# Changing a nanobody against a DUF982 protein

The nanobody covers a mostly helical surface where alanines and leucines lie beside a tyrosine and a few acidic side chains. This surface belongs to a DUF982 domain-containing protein from the Rhizobium/Agrobacterium group.

Target: MATADVLWNIPVYVRLQNGAEKSFQSVHDTLDFLENEWPSPRGAYHDAAVISCRKALNRQTSPAVSKELFLAACLEAGLAVRNNMRPGSHHSSPTVHRGL

Starting nanobody: QVQLVESGGGLVQAGGSLRLSCAASGFTFSDGLMAWFRRAPGKEREFVAAIRWSGGRTYYADSVKGRFTISRDHAKNTVSLQMNSLRPEDTAVYYCAALTLYTRRGRVEDLEVYWGQGTRVTVSA

A model of the two together, with the target as the first chain:
């Protein structure tokens, strides 16, 4: 299988219950978060997001499907999500363009 | 043939209201998450609202919370989105999605995502 990561065009921003914000654009990093750092009990949409991310990394489904299921998993877990839809924004990685 | 068909889009002035509807054809909505997404020109599809089909729990993007209401009708096999206090930035093609899961004893065995063709909403200033 290809080892290359897959990126979503626009990140998903998630606020964890402890107030921390995380940005997700890499399917590989998102899968790692789902598997190793998930902050809530795992539900049906958590499991679906894991499957979808694995399929996207294997080019067996669209990256957009994995993004949609990750969003659903976050909603299931009670996490606040922010859709970043600003064209021309520097939010491809929030830490890349801060003030400089 | 499985299809989701959106209706109710149109042109409306800012501050106005529209109600979108999504009807399933070729399947009955099952347990899962039914959602509305939208795509403004030059942007990726963004989440708007979702409802869990069986339990009715609702979820909203921050940008629409308090203005939009998602609902479902089991008898009509439909999901609706009531959009109030519309703003020009709500202008987009709105898509219905069914994020259906096939589970057994809490374990996901399969998943399917279905999309509608979209209905256009234009909010003029």
């Amino acid at each position: 299988m290809a080892t290359a990561d897959v990126l979503w065009n626009i990140p998903v921003y998630v606020r964890l219950q402890n107030g921390a914000e995380k940005s997700f654009q890499s399917v590989h990093d998102t899968l790692d978060f789902l598997e190793n750092e998930w902050p809530s009990p795992r539900g049906a949409y958590h499991d679906a997001a894991v499957i979808s991310c694995r399929k996207a990394l294997n080019r067996q489904t669209s990256p957009a499907v994995s993004k949609e299921l990750f969003l659903a998993a976050c909603l299931e877990a009670g996490l606040a999500v922010r859709n970043n839809m600003r064209p021309g924004s520097h939010h491809s990685s929030p830490t890349v363009h801060r003030g400089l | 043939q499985v299809q989701l068909v959106e209706s109710g889009g149109g042109l409306v002035q800012a501050g106005g209201s529209l109600r979108l509807s999504c009807a399933a054809s070729g399947f009955t909505f099952s347990d899962g998450l039914m959602a509305w997404f939208r795509r403004a020109p030059g942007k990726e599809r963004e989440f708007v609202a979702a409802i869990r089909w069986s339990g009715g729990r609702t979820y909203y993007a921050d940008s629409v919370k308090g203005r939009f209401t998602i609902s479902r009708d089991h008898a009509k096999n439909t999901v609706s989105l009531q959009m109030n206090s519309l703003r020009p930035e709500d202008t987009a093609v709105y898509y219905c999605a069914a994020l259906t899961l096939y589970t057994r004893r809490g374990r996901v065995e399969d998943l399917e995502v279905y999309w509608g063709q979209g209905t256009r909403v234009t909010v003029s200033a």

Every structure here is predicted and every binding outcome is inferred from those predictions, with nothing measured. Numbering is sequential along each chain and follows no antibody scheme. Residues are the binder's unless marked as the target's. Each round alters the working design, the best so far, and is compared with it.

## Round 1: L to N at position 99, T to S at position 103

In CDR3, L99 rests against target E68 and L69 and makes a backbone hydrogen bond to target Y45. T103 has no lasting contact. The pair is computed to be unfavorable and is dropped. No reliable pose emerges, perhaps because polar asparagine packs poorly here, though neither change is tested alone.

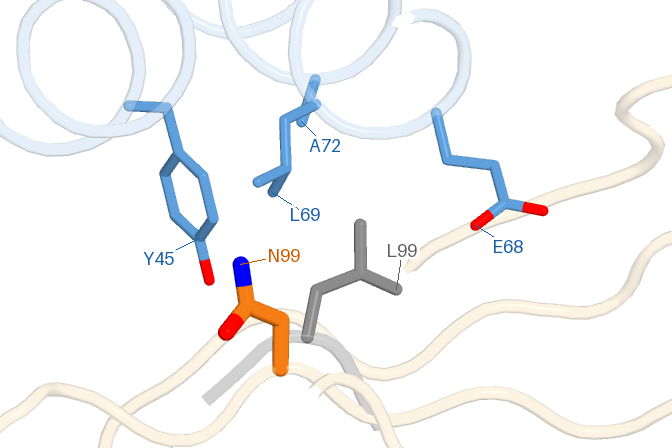
L to N at position 99, overlaid on the earlier pose, with the old side chain gray, the new orange, and target Y45, E68, L69 and A72 blue. The close-ups each come from a single predicted structure, whose polar contacts are dashed; only those that persist from model to model count as bonds in the text.

## Round 2: L to F at position 99, L to M at position 111

L99 lies against target E68 and L69, and L111, also in CDR3, against target A48 and L69. Predicted binding is greatly improved, and both changes enter the working design.

In a shifted pose, F99 keeps the backbone bond and meets target Y45, E68 and A72, while M111 adds target I51. V113 reaches target E68 and L69, and R45 gains a backbone hydrogen bond to target N83, although R52 leaves target Y45. Together the new side chains probably fill the surface between the helices better.

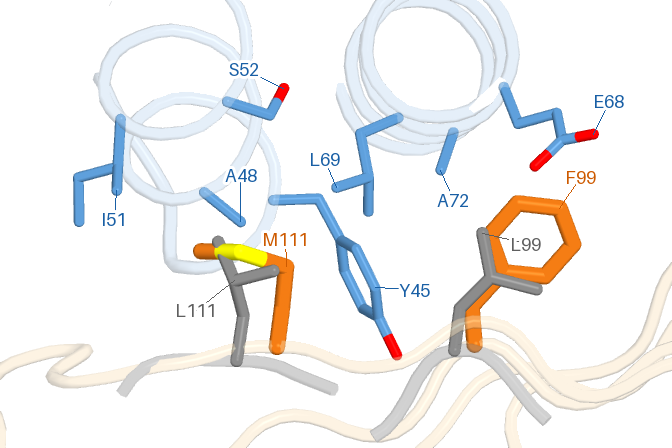
L to F at position 99 and L to M at position 111, with target Y45, A48, I51, E68, L69 and A72.

## Round 3: D to N at position 31

D31 in CDR1 only grazes target Y45. The change is expected to reduce affinity, so aspartate stays. The pose shifts, but N31 makes the same faint contact, leaving the loss unexplained.

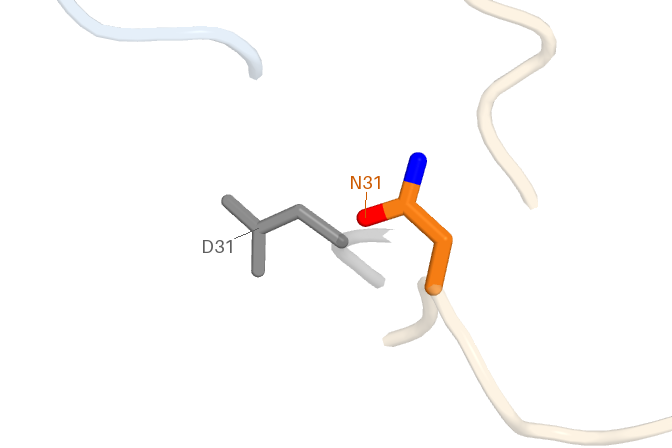
D to N at position 31, with no target residue near enough to draw.

## Round 4: F to Y at position 99

F99 sits among target Y45, E68 and A72. Adding a hydroxyl is predicted to be very harmful, and phenylalanine remains. Y99 keeps these neighbors and hydrogen-bonds to target E68, which also gains a salt bridge from R45. However, F47 loses target L71 and V113 loses target L69. The new polar bonds may not repay the lost packing and the cost of burying a hydroxyl.

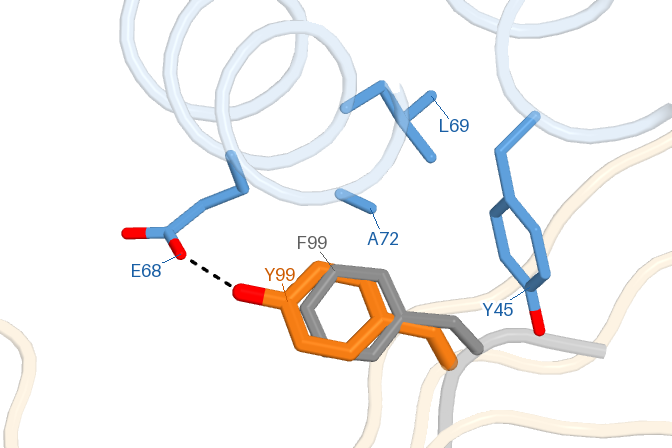
F to Y at position 99, with target Y45, E68, L69 and A72.

## Round 5: Y to F at position 59

Y59 in CDR2 leans on target L75. Predicted binding is reduced, and the change is discarded. F59 still meets that leucine, but the pose moves, separating F99 from target A72 and V113 from target E68 and L69. The hydroxyl may help seat the binder.

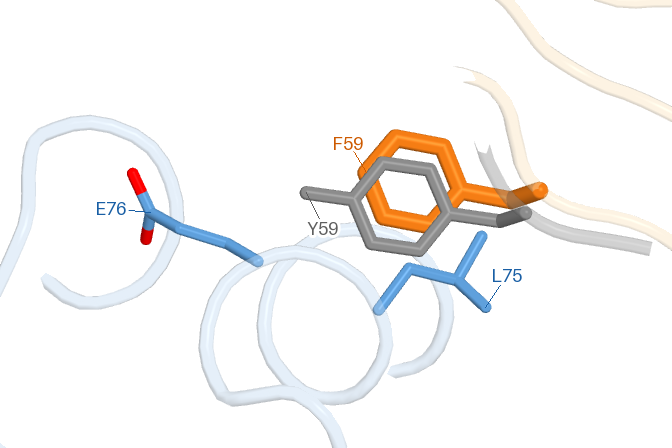
Y to F at position 59, with target L75 and E76.

## Round 6: D to E at position 110, M to L at position 111

D110 in CDR3 forms a salt bridge with target K55, and M111 covers target A48, I51 and L69. Computed to be strongly unfavorable, the pair is set aside. E110 loses the bridge, L111 trades target I51 for target Y45, and some framework contacts disappear. Either the lost charge pairing or the altered packing could be responsible.

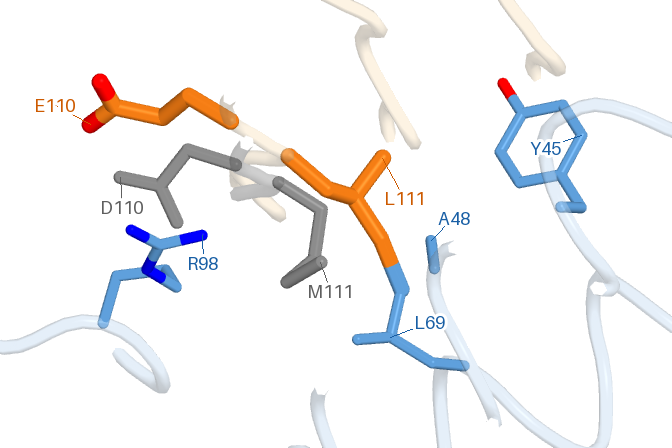
D to E at position 110 and M to L at position 111, with the old binder overlaid on the new pose near target Y45, A48, L69 and R98.

## Round 7: F to Y at position 99, D to Y at position 110

F99 touches target Y45, E68 and A72, while D110 pairs with target K55. The combination is expected to reduce affinity sharply and is not kept. Y99 holds the same neighbors in a shifted pose, but Y110 finds no stable partner and F47 leaves target L71. Tyrosine at 99 is already unfavorable alone, so the cost of the lost bridge is uncertain.

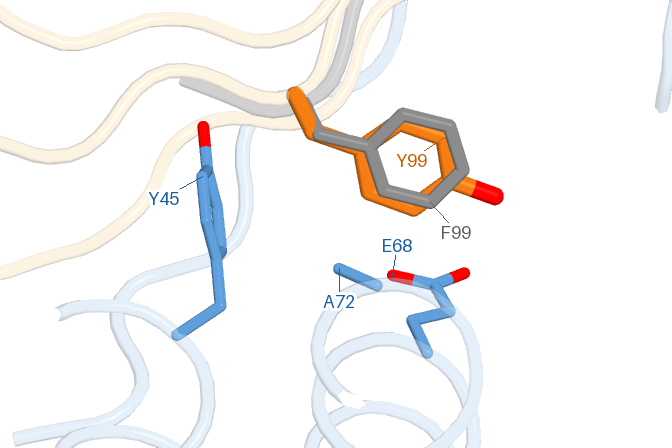
F to Y at position 99, with the old binder overlaid on the new pose near target Y45, E68 and A72.

## Round 8: A to L at position 50, L to P at position 101

A50 in CDR2 brushes target L75, and L101 in CDR3 rests on target A44 and Y45. Predicted binding is greatly reduced, so neither change stays. The variant cannot be placed with confidence. Crowding at 50 or a distorted loop at 101 might explain this.

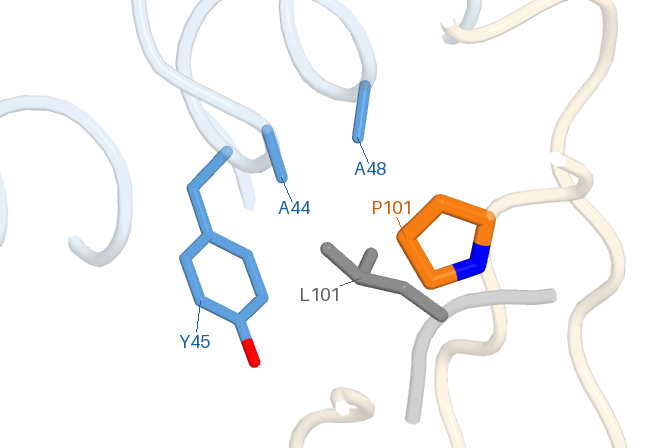
L to P at position 101, with target A44, Y45 and A48.

## Round 9: R to Y at position 57

R57 in CDR2 skims target E76 and G78. The change is predicted to be harmless but offers no gain, and arginine stays. Y57 has no persistent contact, suggesting a peripheral position. New contacts from E44 to target N9 and from E46 to target N84 bring no evident benefit.

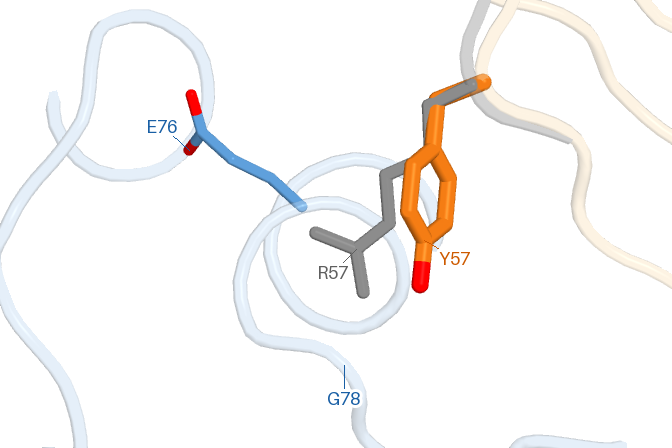
R to Y at position 57, with target E76 and G78.

## Round 10: D to R at position 31, L to E at position 33

D31 grazes target Y45. Nearby in CDR1, L33 makes a backbone hydrogen bond to that tyrosine and nestles against it and target A72. Predicted binding is essentially unchanged, and the working design stands. R31 has no steady partner, and E33 lies near the like-charged target E68. The binder adopts a different pose, which may offset the expected repulsion.

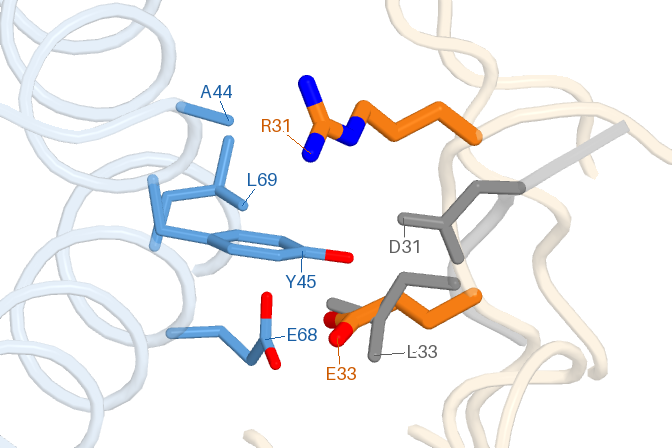
D to R at position 31 and L to E at position 33, with the old binder overlaid on the new pose near target A44, Y45, E68 and L69.

## Round 11: G to Y at position 32

G32 in CDR1 has only glancing contact with target Y45. Tyrosine is expected to enhance affinity and joins the working design. Its own contact is still marginal, but the pose shifts and framework E46 settles against target N84. The benefit may be indirect, perhaps through a less flexible CDR1.

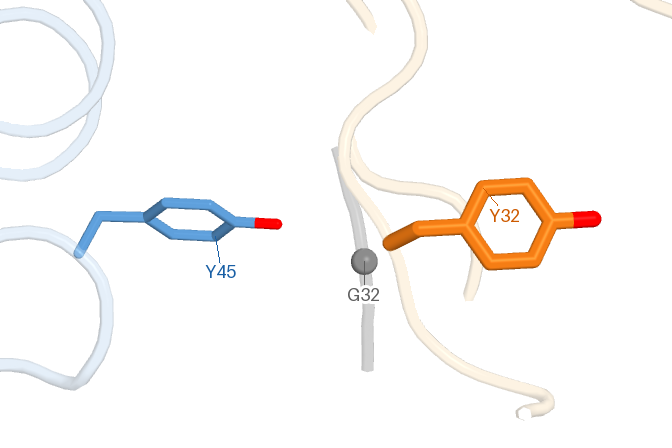
G to Y at position 32, with target Y45.

## Round 12: Y to L at position 59

Y59 lies against target L75. Leucine is computed to be highly unfavorable and is dropped. L59 retains that contact, but as the pose moves, R45 and F47 lose backbone hydrogen bonds to target N83, and E46 leaves target N84. Taken with round 5, this suggests that both ring and hydroxyl help orient the binder.

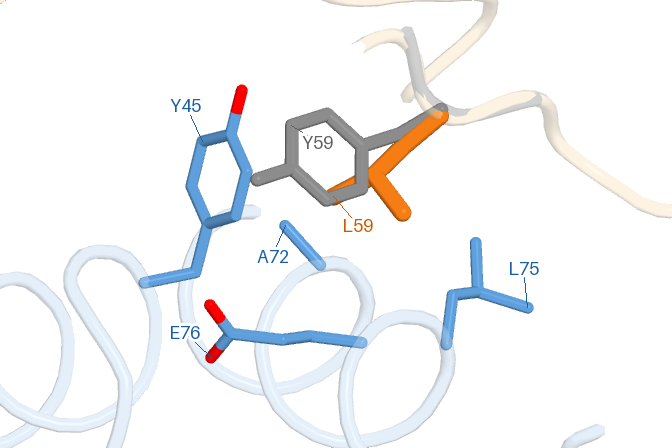
Y to L at position 59, with the old binder overlaid on the new pose near target Y45, A72, L75 and E76.

## Round 13: L to I at position 101

L101 contacts target A44 and Y45. The swap is predicted to be harmful, so leucine remains. I101 keeps both partners and adds target A48, so the contacts do not explain the result. Branching next to the backbone may suit this loop less well.

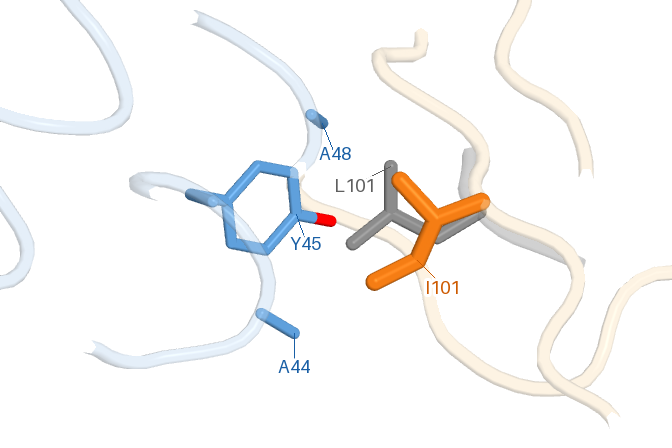
L to I at position 101, with target A44, Y45 and A48.

## Round 14: A to V at position 50, L to F at position 101

A50 just reaches target L75, while L101 covers target A44 and Y45. Predicted binding is much reduced, and both changes are discarded. In a different pose, V50 lacks a steady contact and F101 lies on target Y45, A48 and L69. Extra bulk at either site may displace the binder.

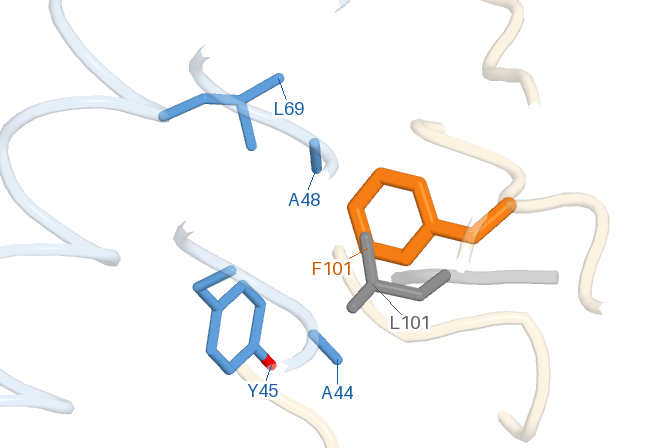
L to F at position 101, with target A44, Y45, A48 and L69.

## Round 15: L to P at position 33

L33 touches target Y45 and A72, with a backbone hydrogen bond to the tyrosine. Proline is predicted to be severely harmful and is not adopted. No dependable pose results. Lacking an amide hydrogen, proline may break that bond, or it may bend CDR1 out of place.

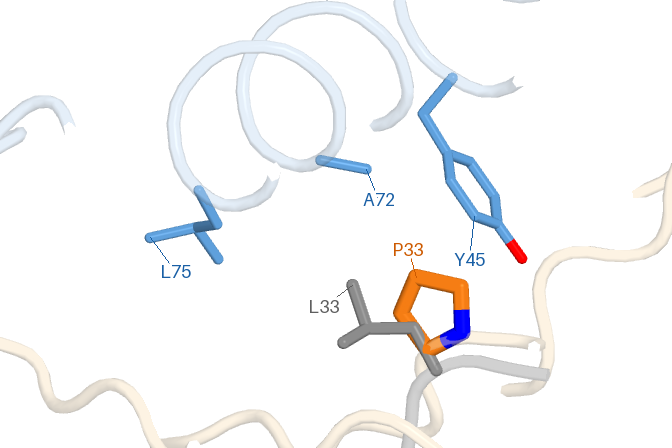
L to P at position 33, with target Y45, A72 and L75.

## Round 16: M to P at position 111

M111 spans target A48, I51 and L69. The change is computed to be favorable and is carried forward. P111 keeps the same partners, although F47 loses its backbone bond to target N83. Proline plausibly stiffens CDR3 while still covering this nonpolar patch.

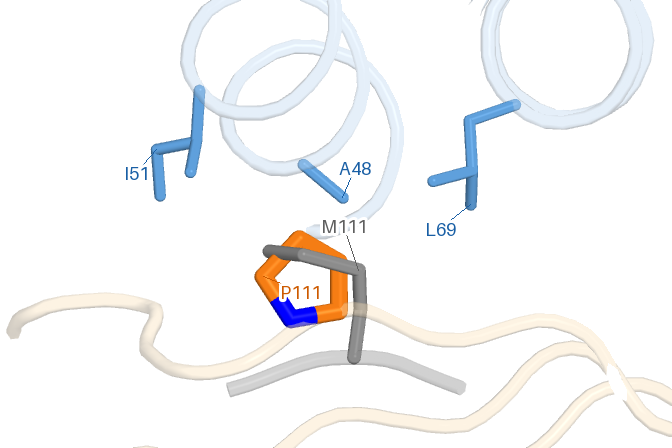
M to P at position 111, with target A48, I51 and L69.

## The resulting design

The best design overall carries G to Y at position 32, L to F at position 99 and L to P at position 111. Its predicted binding is greatly improved over the start, and its interface is modelled with confidence.

Final nanobody: QVQLVESGGGLVQAGGSLRLSCAASGFTFSDYLMAWFRRAPGKEREFVAAIRWSGGRTYYADSVKGRFTISRDHAKNTVSLQMNSLRPEDTAVYYCAAFTLYTRRGRVEDPEVYWGQGTRVTVSA

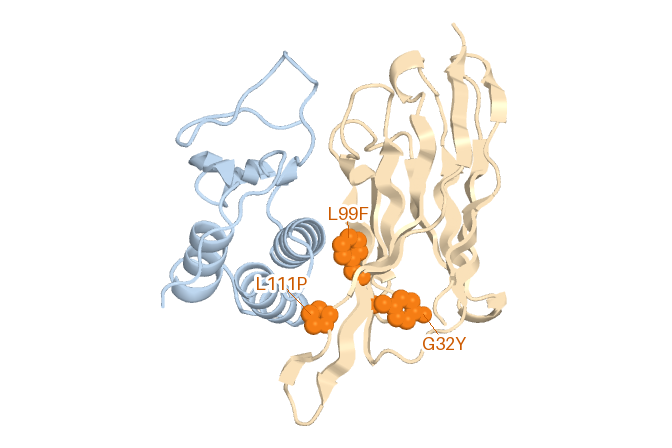
The whole final complex, with the target pale blue, the binder pale orange and side chains that differ from the start as orange spheres.

## What this target wants

The predictions favor nonpolar coverage of the helices, organized around target Y45. L33 and F99 both press against that tyrosine and make backbone hydrogen bonds to it, with L101 alongside. V108 and P111 cover target A48 and I51, and V113 meets target E68 and L69. Framework F37 and F47 cover target L71, W115 meets target E68, and Y59 rests on target L75. Polar contacts complete the site: salt bridges join E44 to target K67 and R52 to target E76, and E46 hydrogen-bonds to target N84.

The preferred side chains are phenylalanine at 99, leucine at 101, proline at 111, and tyrosine at 32 and 59. Keeping A50 and D110 is prudent, though they are changed only alongside other positions. The predictions argue against tyrosine at 99, proline at 33, asparagine at 31, isoleucine at 101, and phenylalanine or leucine at 59. They favor preserving the packing across the whole surface over adding an isolated contact.